Designing a minibinder against an MmcQ/YjbR family DNA-binding protein

Target, from a Saprospirales bacterium: MDIVSFRDYVIEKKGVTEDLPFDESILAFRIGNKIFALTNLDAAEFSINLKGNPQDNITNREKYPEAVFPGYHMNKQHWNTVFPNKNLPAELFFQMVDQSFNLVYQSLPKKVRESLQK

Starting binder, 83 residues: MSDYKDLLIELRDFMKENPGNKEKQYVKVKEVKDRISGLAKSEEIAEIKEYLKRMIEFLADEDFDSFFALRFIDRMVKKFLDQ

A model of the two together, with the target as the first chain:
Amino acid sequence: MDIVSFRDYVIEKKGVTEDLPFDESILAFRIGNKIFALTNLDAAEFSINLKGNPQDNITNREKYPEAVFPGYHMNKQHWNTVFPNKNLPAELFFQMVDQSFNLVYQSLPKKVRESLQK
Amino acid sequence: MSDYKDLLIELRDFMKENPGNKEKQYVKVKEVKDRISGLAKSEEIAEIKEYLKRMIEFLADEDFDSFFALRFIDRMVKKFLDQ
């Protein structure tokens, strides 16, 4: 898994955009103008910040302590920093990506969600 | 000497003195944005106000800690104070 493969997976989701919200080193992926994934392009090892249910986050960090960390510079209850190449099952990684997208999507105002369904 | 430069230095110092207190940071960034809005219009002022708007959005968002607001202030200092 790398940034190109990750981007290819998420950009196919309807309404996904990407931008550089701070500087050239931080890439954000958004749905309805809210961030659901964030990565540092200058980091030596690929990682991605993803939102998750607090209970799932606890379980995943305990089971995969080399791959799933409390989200760097994010709300630690709701966000993980995930290293998908550190002995993390690929199926679980894509589930975590989809959960992040869905949690953020469901947090959008109803009008915004409806406009994205066109 | 530009009035906005002293305000940016004031904001930077306040943010560094209160690194874990998003509520204090939020209030301070809004105060500085209001004071900068009272200055004569320019391209620099318009751009600074956009940075401050973004800082307010991240400080109000429970998903982010205060680190990203500090990153914005560092970028503003580099762009507008370091010539």

The site on this MmcQ/YjbR family protein comprised two target loops, Leu20 to Ser25 and Tyr72 to His78, and strand residues including Ile35, Leu38, Lys51 and Trp79. The binder met it with its third and fourth helices and the loop between them. All structures and outcomes here came from a structural model, so they are plausible predictions that no experiment has checked.

1. The first change was E62R, at a binder loop glutamate whose backbone hydrogen-bonded to the target's Asn75. Predicted binding was essentially unchanged, and Glu62 stayed. Arginine made the same bond, so the charge reversal probably mattered little because the contact ran through the main chain.

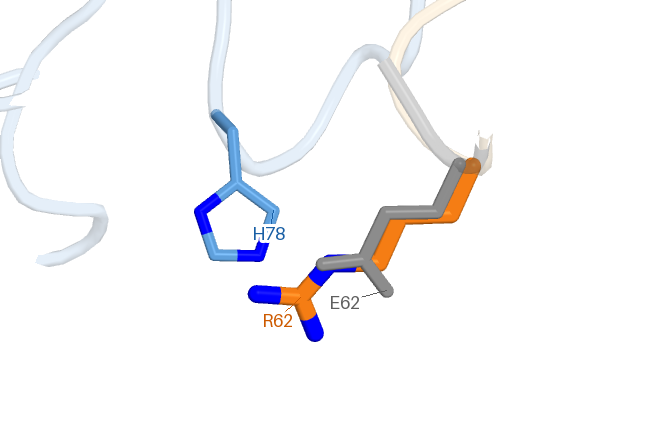
E62R is shown beside target His78, with the old side chain gray, the new one orange and the target blue. The close-ups each come from a single predicted structure, whose polar contacts are dashed; the text goes by what most predictions agree on, which may be fewer bonds.

2. F64K put lysine in place of a binder loop phenylalanine that rested against target Ile35 and Met74. The design ranked worse. It could not be placed reliably on the target, plausibly because a charged amine suited this hydrophobic patch poorly.

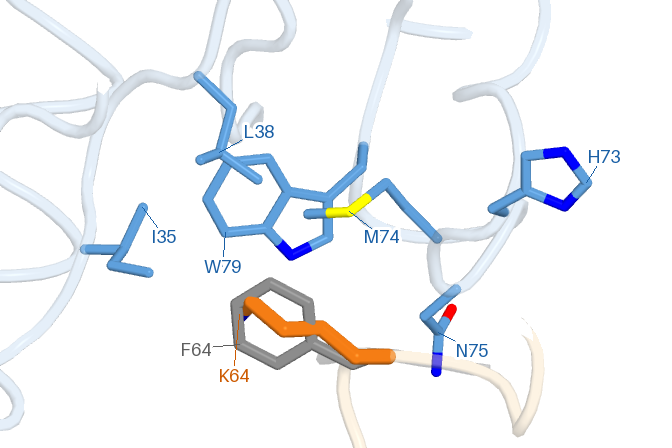
F64K is shown among target Ile35, Leu38, Met74 and Trp79.

3. E62N returned to the glutamate whose backbone bonded to target Asn75. This design ranked about the same and was not kept. Asparagine only grazed Asn75, and binder Arg71 slipped off target Phe22, suggesting that neither contact contributed much.

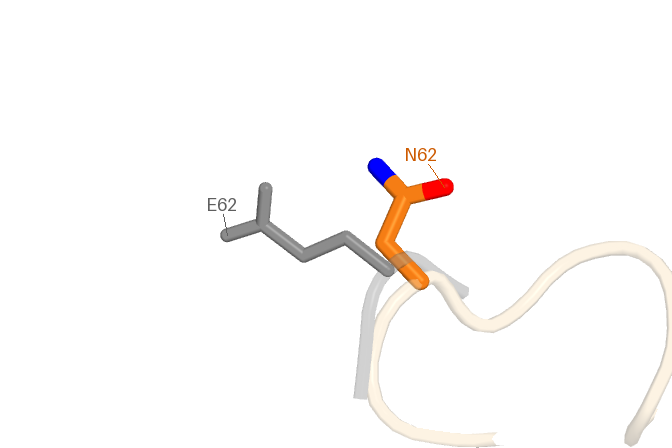
E62N is shown with no target residue near enough to draw.

4. D65E lengthened a binder loop aspartate that lay against target His73 and shared a backbone hydrogen bond with it. Predicted binding was improved, and the change was carried forward. Glu65 preserved those contacts, reached target Met74 and formed a salt bridge with target Lys76, although binder Arg54 lost its bond to the backbone of target Pro21. The extra methylene probably brought the carboxylate within reach of the lysine.

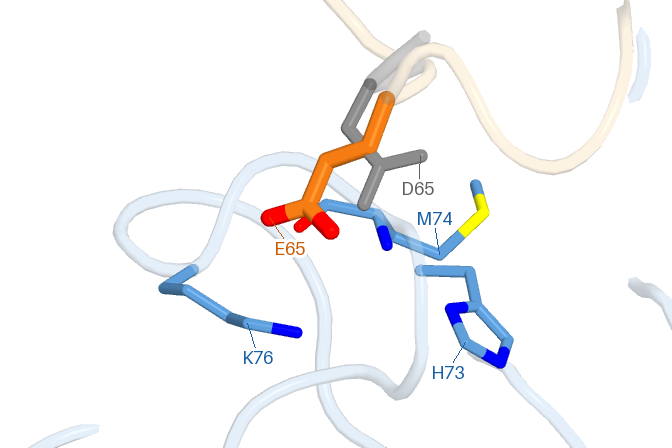
D65E is shown with target His73, Met74 and Lys76.

5. F67Y, F68Y and F72T altered the binder's fourth helix, where Phe67 touched target His73, Phe68 sat among target Phe22, Leu38, His73 and Met74, and Phe72 met target Pro21 and Phe22. The combination ranked better and became the best design so far. Both tyrosines kept their predecessors' partners, and Thr72 still touched Phe22. Binder Arg54 regained its bond to Pro21, while binder Arg75 no longer lay against target Asp23. More polar side chains may have suited a partly exposed helix face, but the contacts gave no clear explanation, and no single change could be credited.

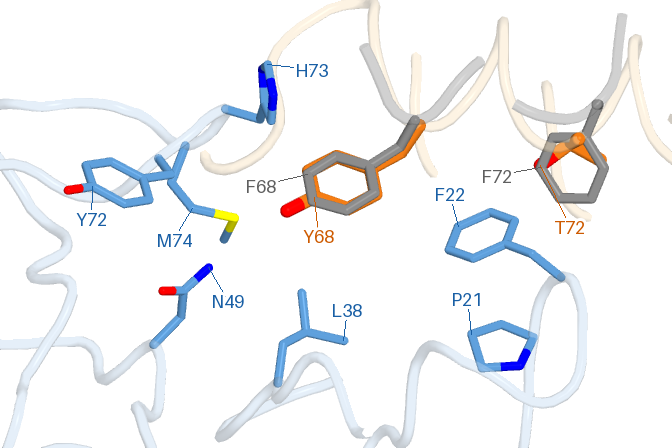
F68Y and F72T are shown with target Pro21, Phe22, Leu38, His73 and Met74.

6. F58I, E62H and Y67T came together. Phe58, in the binder's third helix, had covered target Phe22 and Ile35, while Glu62 bonded to target Asn75 and Tyr67 leaned on target His73. Predicted binding was weaker. His62 and Thr67 held the old contacts and others appeared nearby, but Ile58 no longer reached Ile35. Trading aromatic rings for smaller side chains may have loosened the packing, though the effects could not be separated.

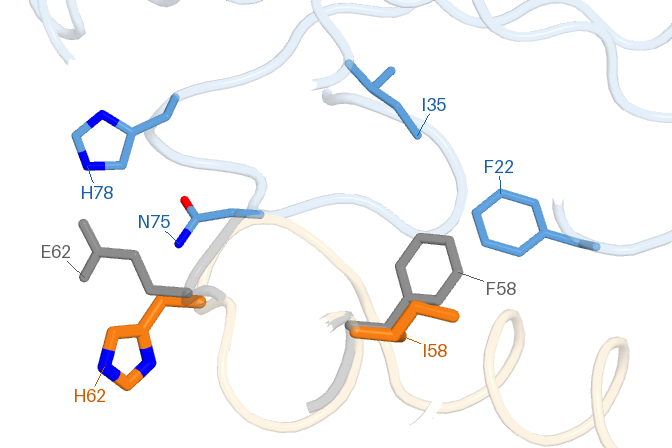
F58I and E62H are shown with target Phe22, Ile35, Asn75 and His78.

7. F64R replaced the binder ring lying on target Ile35 and Met74 with arginine. The result ranked far worse. Arg64 touched target Met74 and Trp79 but missed Ile35, and binder Glu62 lost its bond to target Asn75. New contacts elsewhere, including a salt bridge from binder Glu57 to target Arg30, apparently could not offset placing a charge on a nonpolar surface.

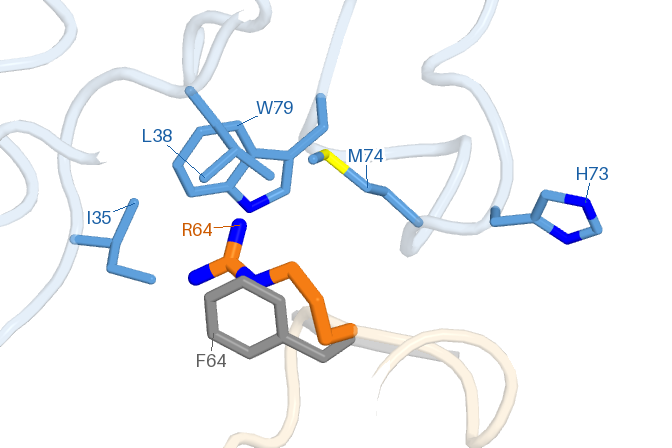
F64R is shown among target Ile35, Leu38, Met74 and Trp79.

8. D63L changed a binder loop aspartate that formed a salt bridge with target Lys51, touched and hydrogen-bonded to target Trp79, and paired backbones with target Asn75. Predicted binding was sharply reduced, and no dependable pose emerged. Leucine has a similar branched shape but no charge or side-chain acceptors, so the carboxylate was probably what this position needed.

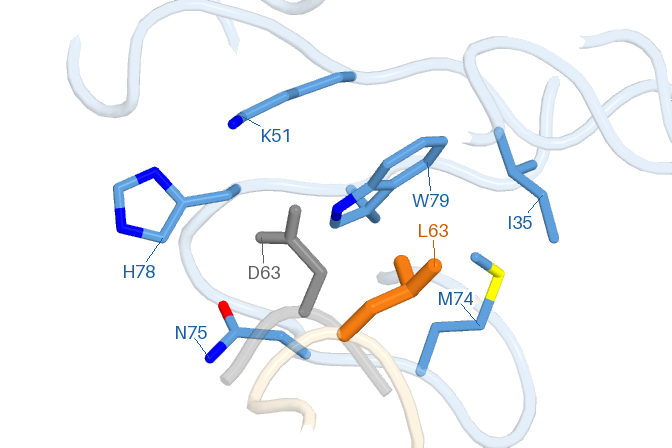
D63L is shown with target Lys51, Asn75 and Trp79.

9. R54N, R71H and R75K exchanged three arginines on the binder's helices. Arg54 had bonded to the backbone of target Pro21, Arg71 had touched target Phe22 and paired with target Asp23, and Arg75 had lain on Phe22 and bonded to its backbone. Together the changes were expected to hurt. Asn54 and Lys75 kept the backbone bonds, but His71 offered Asp23 a hydrogen bond in place of a salt bridge. That lost charge pair was one possible cause, though it was not tested alone.

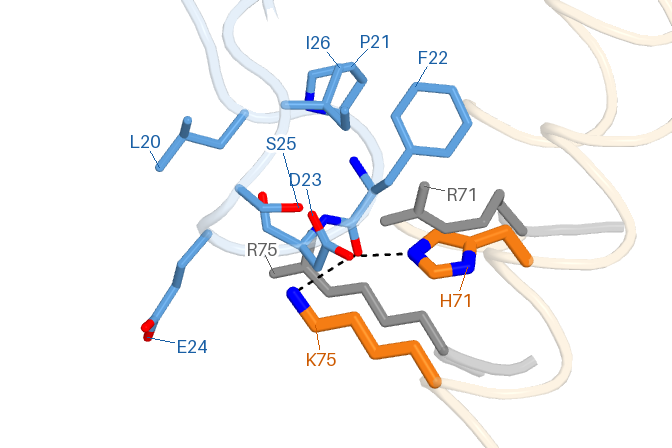
R75K and R71H are shown along target residues Leu20 to Ile26.

10. Y68L substituted leucine for the binder tyrosine nestled among target Phe22, Leu38, His73 and Met74. It ranked worse than the best design so far. Leu68 retained Phe22 and His73 but lost Leu38 and Met74, suggesting that spanning this pocket took a long, flat ring.

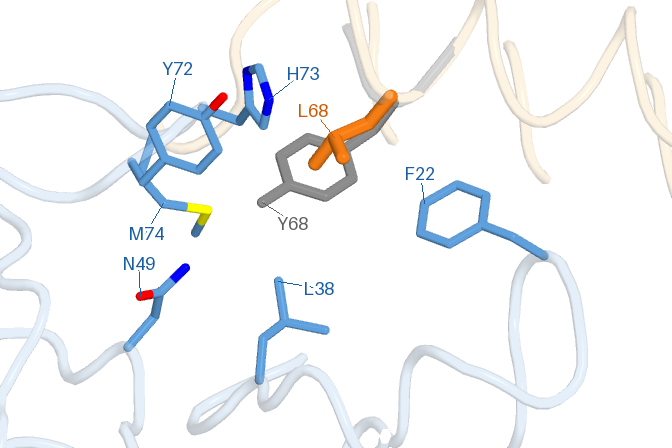
Y68L is shown among target Phe22, Leu38, His73 and Met74.

11. This round combined R54D, E62R and E65V. Binder Arg54 and Glu62 had bonded to target Pro21 and Asn75 respectively, and Glu65 had engaged target His73, Met74 and Lys76. Predicted binding was much weaker. Asp54 made no lasting contact, and Val65 kept its packing but lost both the salt bridge and the backbone bond to His73. Arg62 held its bond and had been neutral in round 1, making the other two changes the likelier causes.

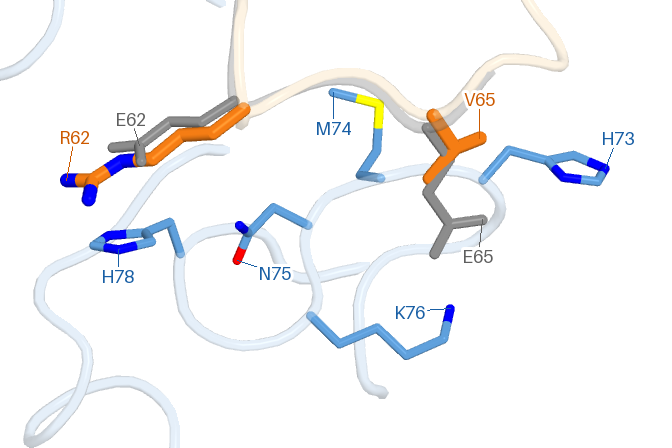
E65V and E62R are shown with target His73, Met74, Asn75 and Lys76.

12. R54Q, D63I and E65S changed the binder arginine bonded to target Pro21 and the acids paired with target Lys51 and Lys76. The design ranked far worse, and its position on the target was too uncertain to read contacts from. Removing both loop carboxylates was a likely reason, in line with rounds 4 and 8, although each change's share was unknown.

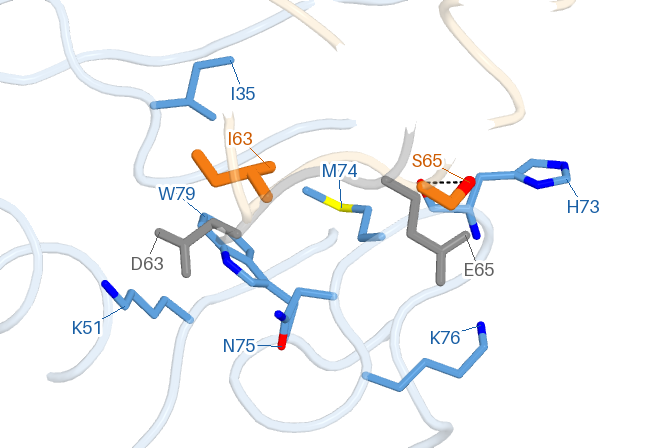
D63I and E65S are shown with target Lys51, His73, Lys76 and Trp79.

13. E65F, on its own, replaced the binder glutamate that touched target His73 and Met74 and paired with Lys76. It was predicted to diminish binding greatly. Phe65 kept the backbone bond and the packing, even extending to target Asn75, but the salt bridge disappeared, as did binder Glu62's bond to Asn75. Added nonpolar contact seemed a poor substitute for the charge pair.

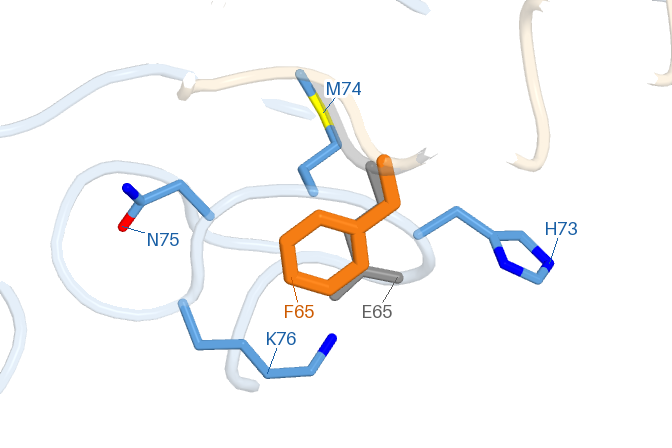
E65F is shown with target His73, Met74, Asn75 and Lys76.

14. E65Y put tyrosine in place of the same glutamate, the partner of target Lys76. Predicted binding was reduced. Tyr65 packed as phenylalanine had, with the same losses, but also hydrogen-bonded to the backbone of target Met74. That bond may explain why the penalty was milder.

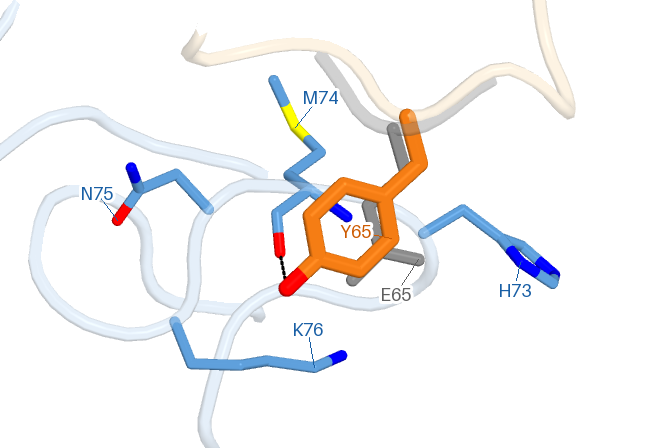
E65Y is shown with target His73, Met74, Asn75 and Lys76.

15. F64E brought an acid to the binder position facing target Ile35 and Met74. The design ranked far worse, with no trustworthy bound arrangement. Charges of both signs had now fared badly here, pointing to a need for a hydrophobic side chain.

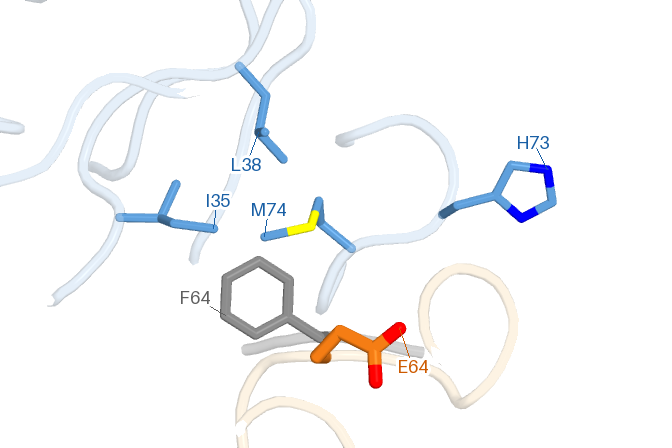
F64E is shown among target Ile35, Leu38, His73 and Met74.

16. F58W, E65W and Y67L altered the binder's Phe58, which lay on target Phe22 and Ile35, its Glu65, which paired with target Lys76, and its Tyr67, which touched target His73. The set was expected to hurt considerably. No reliable pose was found, so the cause remained uncertain. Losing the acid at 65 fit earlier rounds, and the bulky tryptophans may also have crowded the interface.

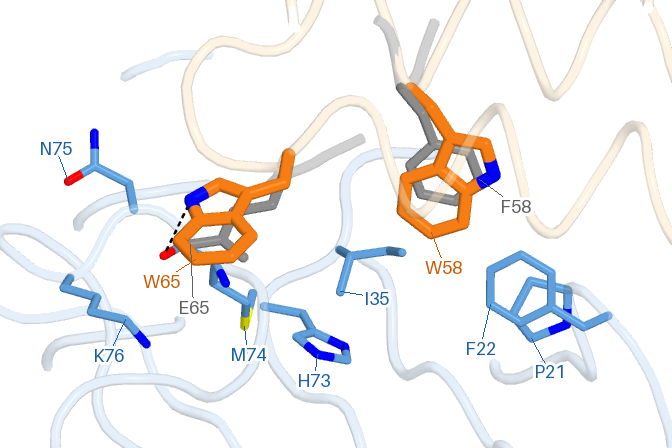
E65W and F58W are shown with target Phe22, Ile35, His73 and Lys76.

17. R75F replaced the arginine in the binder's fourth helix that touched target Phe22 and bonded to its backbone. Predicted binding was much stronger, and the change was kept. Phe75 lay against target Asp23 and Glu24, while binder Thr72 took up a bond to the Phe22 backbone and binder Phe64 gained contact with Phe22. Binder Arg54 and Arg71 let go of target Pro21 and Phe22 respectively. An acidic loop might seem to call for arginine, but the ring may have covered the loop's nonpolar atoms and seated the binder more snugly around Phe22.

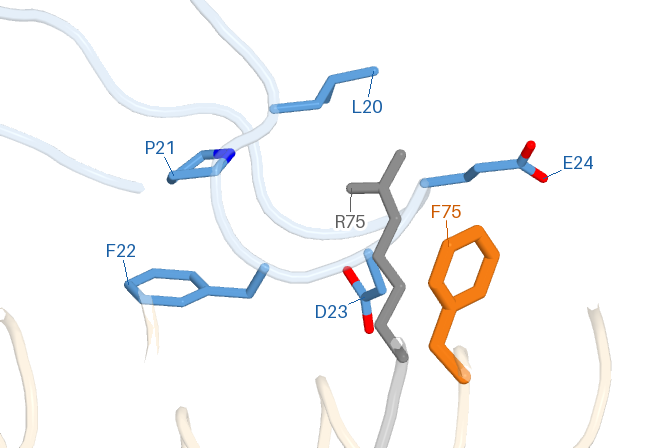
R75F is shown along target residues Leu20 to Glu24.

The best design overall came from round 17 and carried D65E, F67Y, F68Y, F72T and R75F. It ranked far better than the start, and its interface was predicted with confidence.

Final binder: MSDYKDLLIELRDFMKENPGNKEKQYVKVKEVKDRISGLAKSEEIAEIKEYLKRMIEFLADEDFESYYALRTIDFMVKKFLDQ

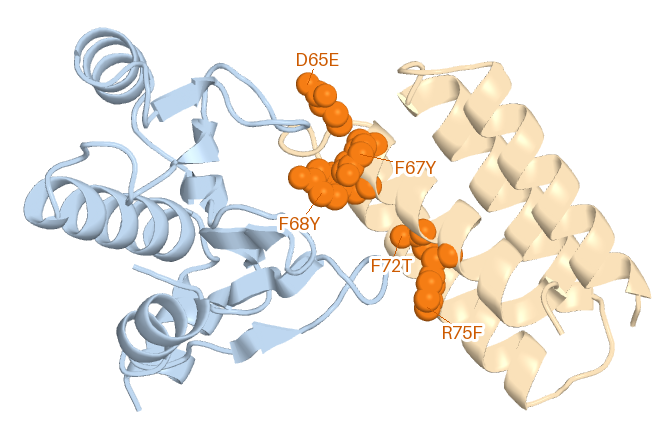
The final complex is shown with the target pale blue, the binder pale orange and the side chains that differ from the start as orange spheres.

The predictions favored a binder loop with a hydrophobic ring between two acids: Asp63 for target Lys51 and Trp79, Phe64 for target Phe22, Ile35 and Met74, and Glu65, long enough to reach target Lys76. On the helices they favored an aromatic residue at 68, spanning target Phe22 to Met74, and phenylalanine at 75, against target Asp23 and Glu24. Binder Phe58, Tyr67, Thr72 and Arg71, the partner of Asp23, had support only from combined changes, while position 62 tolerated different side chains. The changes to avoid were a charge at 64, loss of the acid at 63 or 65, and a smaller aliphatic side chain at 68.